Client: What is the target?

Consultant: It is RaiA, a ribosome-associated translation inhibitor from a Candidatus Moranbacteria bacterium, or possibly one domain of it. The site centres on a strand and loop near its N-terminus. Every structure and binding outcome here is computed, not measured.

Client: The target sequence is MNIEFYHKNITSLGDATRAYVEEKLEALEKQTDIRDASVDIAQNKDGMFVMHVTVRAASGTEYNAEETQESVNACVDIIQDELRTQIRRDREKTRDLKRRGGRSLKKKMTIDTNARF

The starting minibinder is PEIIDLYPYEGGYYFVRNGRRYYYDDKAQKTYYVDDNGTRHYLSYEEMEELFPEPVRYRPVPQ

The predicted pose of the binder on its target:
């Protein structure tokens, strides 16, 4: 899969850390066909790492997870588990709908401009 | 997002911004520049915010 990295308040990742993140996210291909992933990495004032990952399946479905941890590797470990769960639930739901001819439930997407500070 | 070219040097990368070379200390997890005395100046969180107000992508430039 193609993986893009976006950085805030941190320069590039070291090669070993980038490879670890790529390996953990590429493992998700065992569960579904994945087109690409976007990885947003920031370091906050406390030196904690905030990672947000968006995975885009070949179906067009997007899966998202975000974590804050003391290391990038810890972030991606947790995010991998969260994305595995989302993919599994989505595949089970889709399979059930196909077998029964059920209605597609499209979640209401609301762009909420109410700032939560 | 803005793309920042990373230039290779002795086992690492640097970028150029506002006429200054910036390096990354992977062990310290901090960006620094070298002043006229040869002393490393590590950027604070606030200095990084000023340097890059918005998220960026880093792109390694081939040697």
């Amino acid at each position: 899969m193609n993986i893009e990295f976006y950085h805030k308040n941190i320069t590039s990742l070291g090669d070993a850390t980038r490879a670890y993140v790529e390996e953990k996210l590429e493992a998700l291909e065992k569960q579904t066909d994945i087109r690409d992933a976007s990885v947003d990495i920031a370091q906050n004032k406390d030196g904690m790492f905030v990672m947000h990952v968006t995975v885009r399946a070949a179906s067009g479905t997007e899966y998202n997870a975000e974590e804050t941890q003391e290391s990038v590797n810890a972030c991606v470990d947790i995010i991998q588990d969260e994305l595995r769960t989302q993919i599994r639930r989505d595949r089970e739901k889709t399979r059930d709908l196909k077998r029964r001819g059920g209605r597609s439930l499209k979640k209401k997407m609301t762009i909420d401009t109410n700032a939560r500070f | 997002p803005e793309i920042i070219d990373l230039y290779p040097y002795e086992g690492g990368y640097y970028f150029v911004r506002n006429g200054r070379r910036y390096y990354y200390d992977d062990k310290a997890q901090k960006t620094y520049y070298v002043d006229d005395n040869g002393t490393r100046h590590y950027l604070s969180y606030e200095e990084m915010e000023e340097l890059f107000p918005e998220p960026v992508r880093y792109r390694p430039v081939p040697q």

What comes of phenylalanine in place of the binder's Leu6, in strand 1, with glutamate in place of Tyr24, in strand 3?

Consultant: The pair is predicted to improve binding. The starting binder has no reliable pose, but now Phe6 rests against target Ser12, while Glu24 packs on target Thr11 and Ser12 and hydrogen-bonds to Ser12's side chain and backbone. A carboxylate suits these donors, though neither substitution can take sole credit. This becomes the working design.

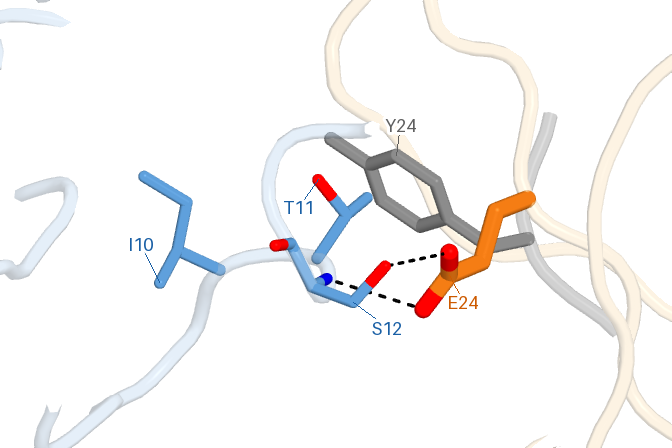
Glutamate (orange) in place of Tyr24 (gray), with target Ile10, Thr11 and Ser12 (blue). Throughout, dashed lines are the polar contacts of just the one model drawn; the discussion ignores those that don't recur across predictions.

Client: And leucine in place of Glu49, in the binder's helix?

Consultant: The modelled interface deteriorates. Glu49 forms a salt bridge with target Lys8 and hydrogen bonds with target Asn9. Leucine's side chain can do neither, which probably explains why the pose becomes uncertain. Glu49 stays.

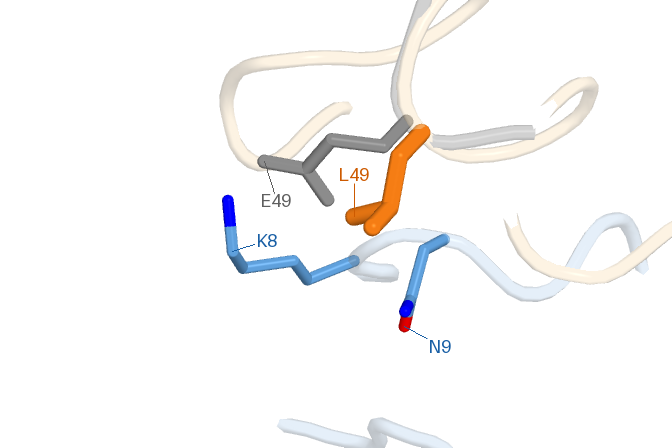
Leucine in place of Glu49, with target Lys8 and Asn9.

Client: Proline in place of Tyr13, in strand 2?

Consultant: Binding is predicted to improve, and the working design takes the proline. Tyr13 packs against and hydrogen-bonds to target Asp15, whereas proline makes no consistent contact, so the contacts do not explain the gain.

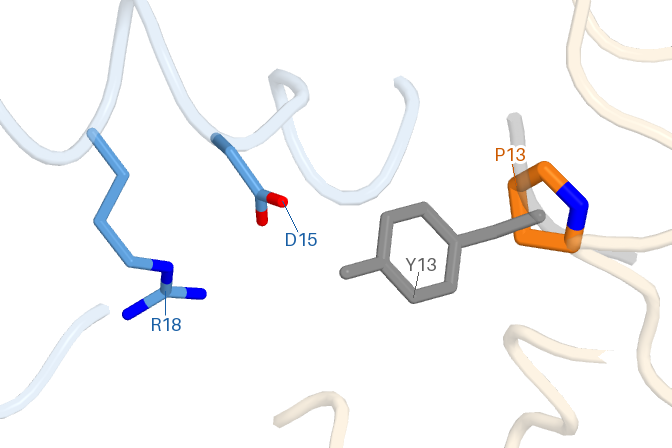
Proline in place of Tyr13, with target Asp15 and Arg18.

Client: Histidine in place of Gln29, in strand 4, with asparagine in place of Tyr58, in strand 6?

Consultant: Together they are predicted to impair binding severely. Gln29 lies against target Phe49, and Tyr58 against target His7, Thr11 and Ser12. The variant has no dependable pose and is dropped. Asparagine lacks tyrosine's broad ring, but either change could be responsible.

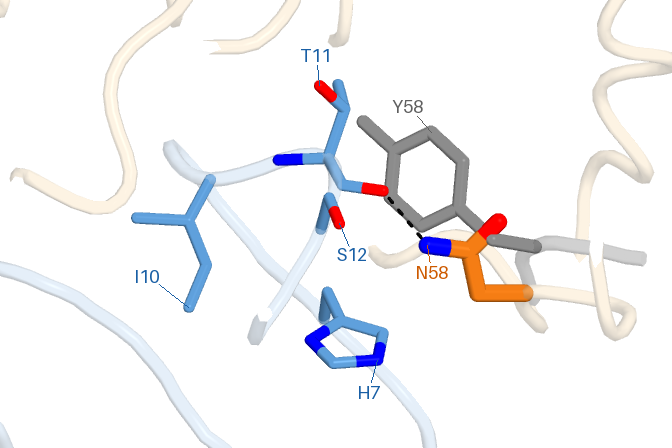
Asparagine in place of Tyr58, with target His7, Ile10, Thr11 and Ser12.

Client: What about lysine in place of both Glu46 and Glu49, in the helix?

Consultant: The modelled interface deteriorates sharply, so both glutamates remain. Glu46 only grazes target Lys45, while Glu49 pairs with target Lys8. Setting positive charges opposite two lysines plausibly explains the loss of a settled pose.

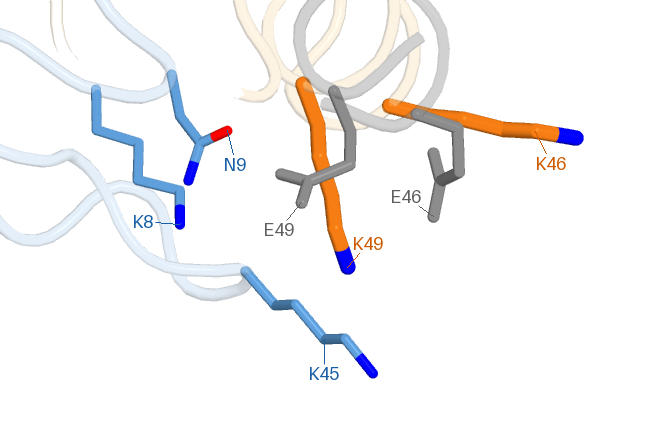
Lysines in place of Glu46 and Glu49, with target Lys8, Asn9 and Lys45.

Client: Glutamate in place of Gln29?

Consultant: That is predicted to impair binding greatly, and Gln29 stays. Its packing on target Phe49 gives way to an uncertain pose. The two side chains are similar in shape, so the likely problem is a charge beside a hydrophobic surface.

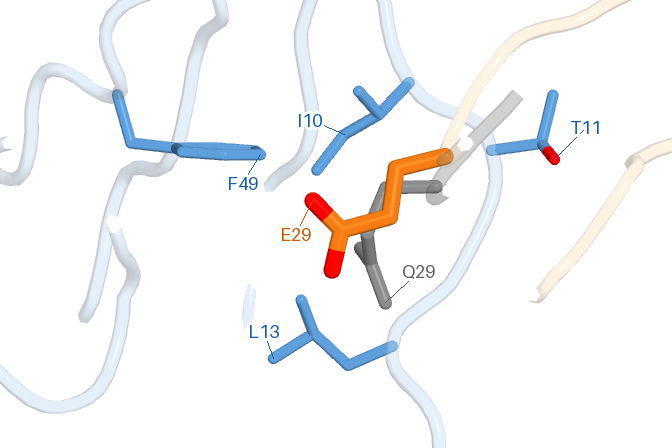
Glutamate in place of Gln29, with target Ile10, Thr11, Leu13 and Phe49.

Client: Phenylalanine in place of Glu24, with serine in place of Pro53, in the loop after the helix?

Consultant: Here the modelled interface deteriorates badly, and neither is kept. Phenylalanine cannot reproduce Glu24's hydrogen bonds to target Ser12. Serine may loosen the loop where Pro53's backbone bonds to target Lys8. Either could account for the unresolved pose.

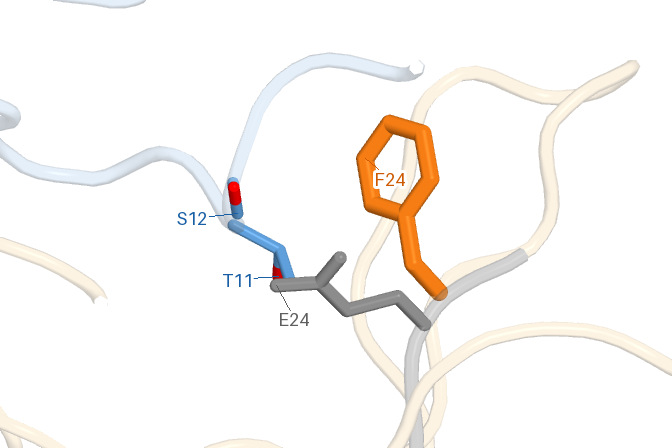
Phenylalanine in place of Glu24, with target Thr11 and Ser12.

Client: Leucine in place of Phe6, with threonine in place of Ser44, just before the helix?

Consultant: The modelled interface improves, and both join the working design. Either residue at binder position 6 only brushes target Ser12, neither at 44 makes a lasting contact, and Gln29 stops packing on target Phe49. The contacts leave this gain unexplained.

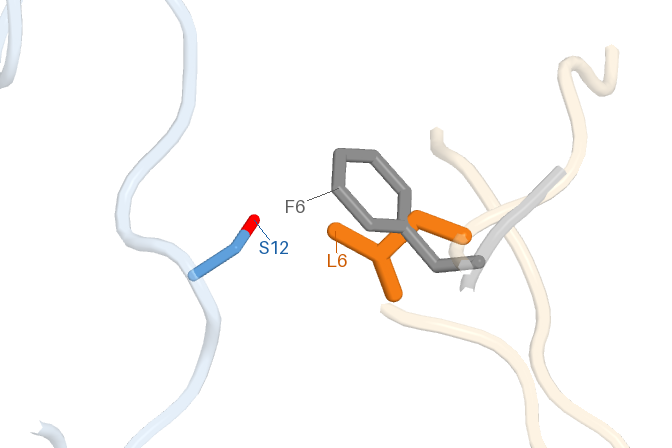
Leucine in place of Phe6, with target Ser12.

Client: Glycine in place of Leu6?

Consultant: It is predicted to impair binding substantially, so leucine stays. Leucine's light touch on target Ser12 disappears, and the interface shifts. Binder Phe15 meets target Thr11, and binder Asp26 meets target Gly14 and Thr17. However, Glu24 loses its packing on Thr11 and its bond to Ser12's backbone, and Glu46 loses a salt bridge to target Lys45. Perhaps a bulky residue at 6 supports the binder's sheet.

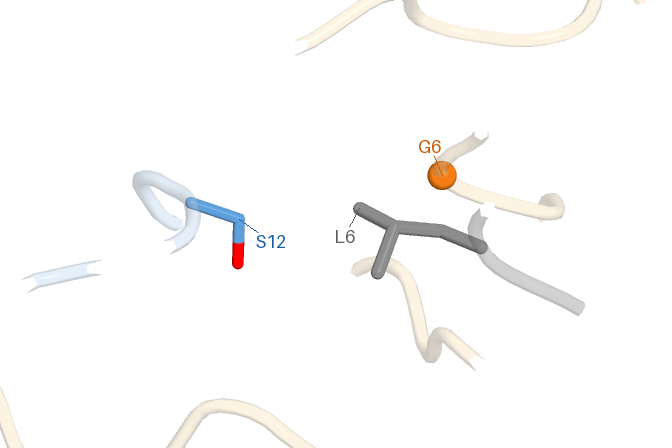
Glycine in place of Leu6, with target Ser12.

Client: Arginine in place of Glu24, with lysine in place of Pro55, in the loop before strand 6?

Consultant: A large deterioration of the modelled interface follows, and the variant is set aside without a clear pose. Arginine offers donors where Glu24 accepts hydrogen bonds from target Ser12. Lysine brings a like charge to where Pro55 packs on target Lys8. Both could contribute.

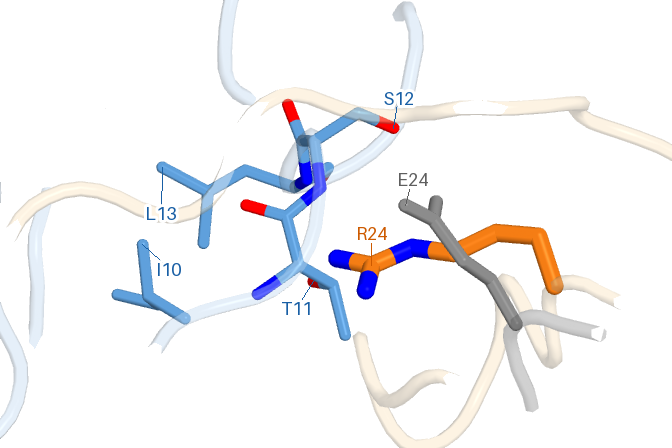
Arginine in place of Glu24, overlaid on the earlier design's pose, with target Ile10, Thr11, Ser12 and Leu13.

Client: Tyrosine in place of Pro13, with arginine in place of Phe52, just after the helix?

Consultant: This pair is predicted to impair binding heavily and is not retained. Tyr13 regains target Asp15, and Gln29 returns to target Phe49. But Phe52's backbone hydrogen bond to target Lys8 is gone, with arginine merely skimming Lys8, Ile10 and Thr11. Charge repulsion may contribute, though arginine's effect is not isolated.

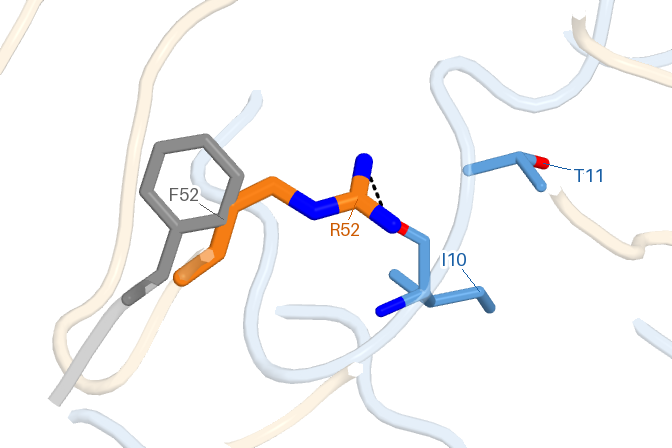
Arginine in place of Phe52, with target Ile10 and Thr11.

Client: Leucine in place of Pro55?

Consultant: The modelled interface deteriorates markedly, so proline stays. Pro55 packs on target Lys8, while the variant finds no convincing pose. Leucine is also nonpolar, which suggests that proline's compact, rigid ring is what matters.

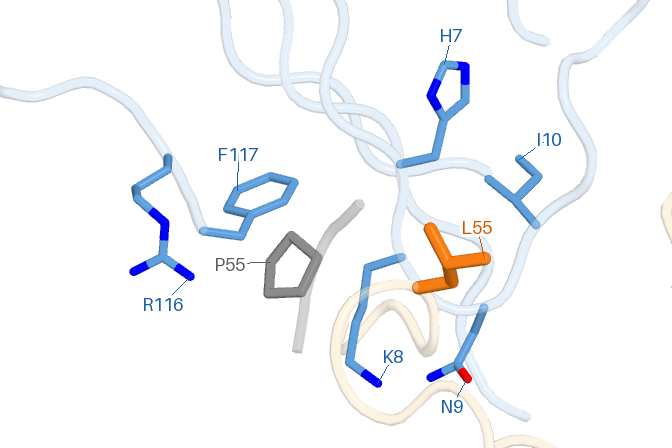
Leucine in place of Pro55, overlaid on the earlier design's pose, with target His7, Lys8, Asn9, Ile10, Arg116 and Phe117.

Client: Proline in place of Phe52, with leucine in place of Arg57, in strand 6?

Consultant: These are predicted to impair binding severely, and both are discarded. Proline may distort the backbone that bonds to target Lys8. Arg57 lies on target Tyr6 and forms a salt bridge with target Glu4, which leucine cannot do. Either might unsettle the pose.

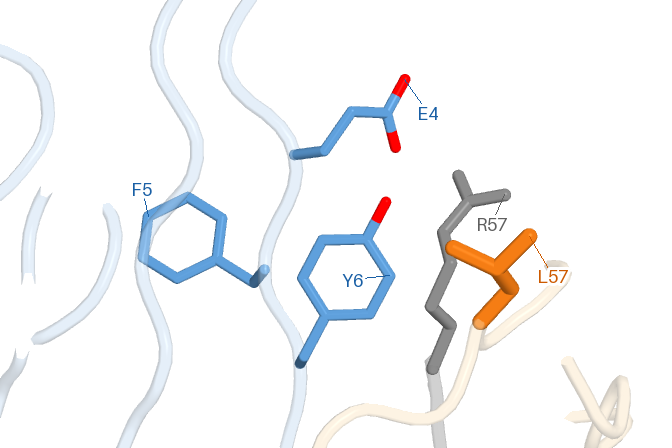
Leucine in place of Arg57, overlaid on the earlier design's pose, with target Glu4, Phe5 and Tyr6.

Client: Tyrosine in place of Pro13, with valine in place of Gln29?

Consultant: With these, the modelled interface improves, and the working design takes both. Pro13 only skims target Ser12, whereas tyrosine packs on and hydrogen-bonds to target Asp15. Gln29 grazes target Thr11, Leu13 and Gln43, whereas valine packs on target Ile10 and Phe49. Glu46's salt bridge to target Lys45 is lost. Valine plausibly suits the hydrophobic patch, but the credit cannot be divided.

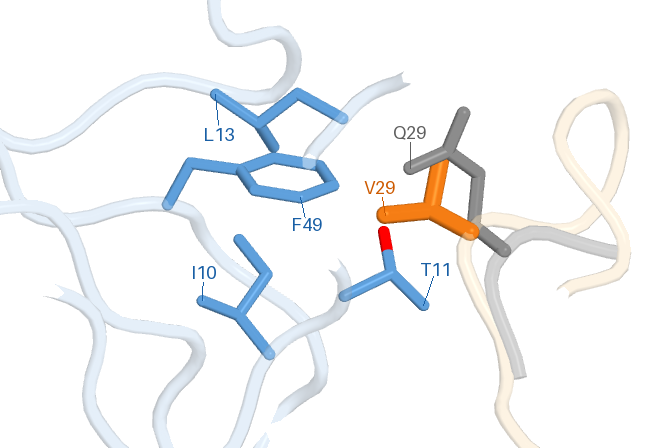
Valine in place of Gln29, with target Ile10, Thr11, Leu13 and Phe49.

Client: Threonine in place of Glu24, with phenylalanine in place of Val56, in strand 6?

Consultant: The prediction is that they greatly impair binding, so neither carries forward. The pose becomes doubtful. Threonine may be too short to match Glu24's bonds to target Ser12, and phenylalanine may disturb Val56's backbone pairing with target His7.

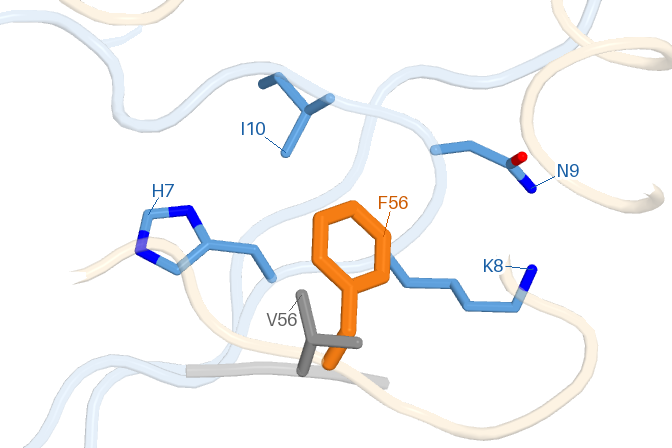
Phenylalanine in place of Val56, overlaid on the earlier design's pose, with target His7, Lys8, Asn9 and Ile10.

Client: Phenylalanine in place of the N-terminal Pro1, with asparagine in place of Pro55?

Consultant: Their modelled interface deteriorates steeply, and the prolines remain. Pro1 packs on target Tyr6 and Pro55 on target Lys8, but the variant has no reliable pose. Since replacing Pro55 alone is unfavorable with leucine, Pro1's own importance stays unclear.

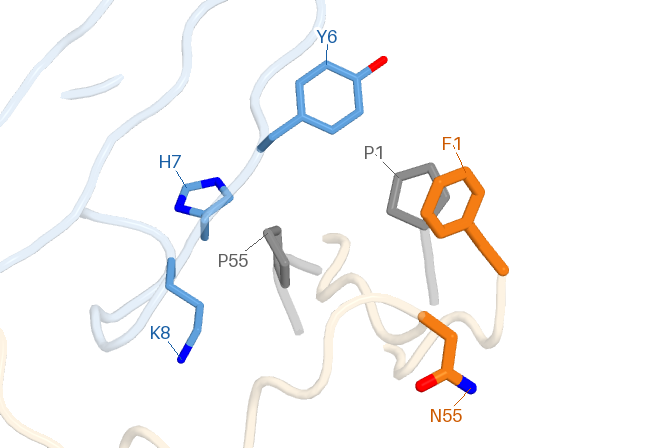
Asparagine in place of Pro55 and phenylalanine in place of Pro1, overlaid on the earlier design's pose, with target Tyr6, His7 and Lys8.

Client: Which design is best overall?

Consultant: The working design with Glu24, Val29 and Thr44, its only differences from the start. It is predicted to bind far better, with a confidently modelled interface. Its sequence is PEIIDLYPYEGGYYFVRNGRRYYEDDKAVKTYYVDDNGTRHYLTYEEMEELFPEPVRYRPVPQ

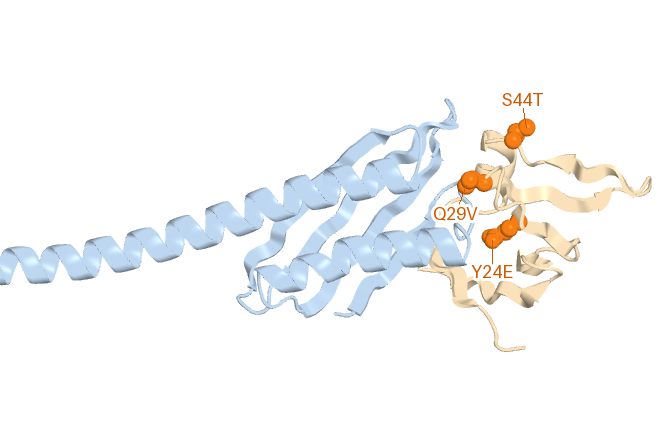
The final complex, with the target pale blue, the binder pale orange and side chains differing from the start as orange spheres.

Client: What does this target want from a binder?

Consultant: The predictions favor a strand that pairs with target His7 through Val56's backbone, followed by positive Arg57 for target Glu4 and aromatic Tyr58 against target His7, Thr11 and Ser12. They favor carboxylates at binder position 49, for target Lys8 and Asn9, and at 24, for target Ser12. Nonpolar Val29 covers target Ile10 and Phe49, binder Tyr45 and Met48 pack around target Asn9, and Phe52 and Pro55 hold the loop against target Lys8. Several of these preferences rest only on paired substitutions or modelled contacts.

They disfavor positive residues facing target Lys8, losing either carboxylate, a negative charge at binder position 29, glycine at 6, and replacing Pro55.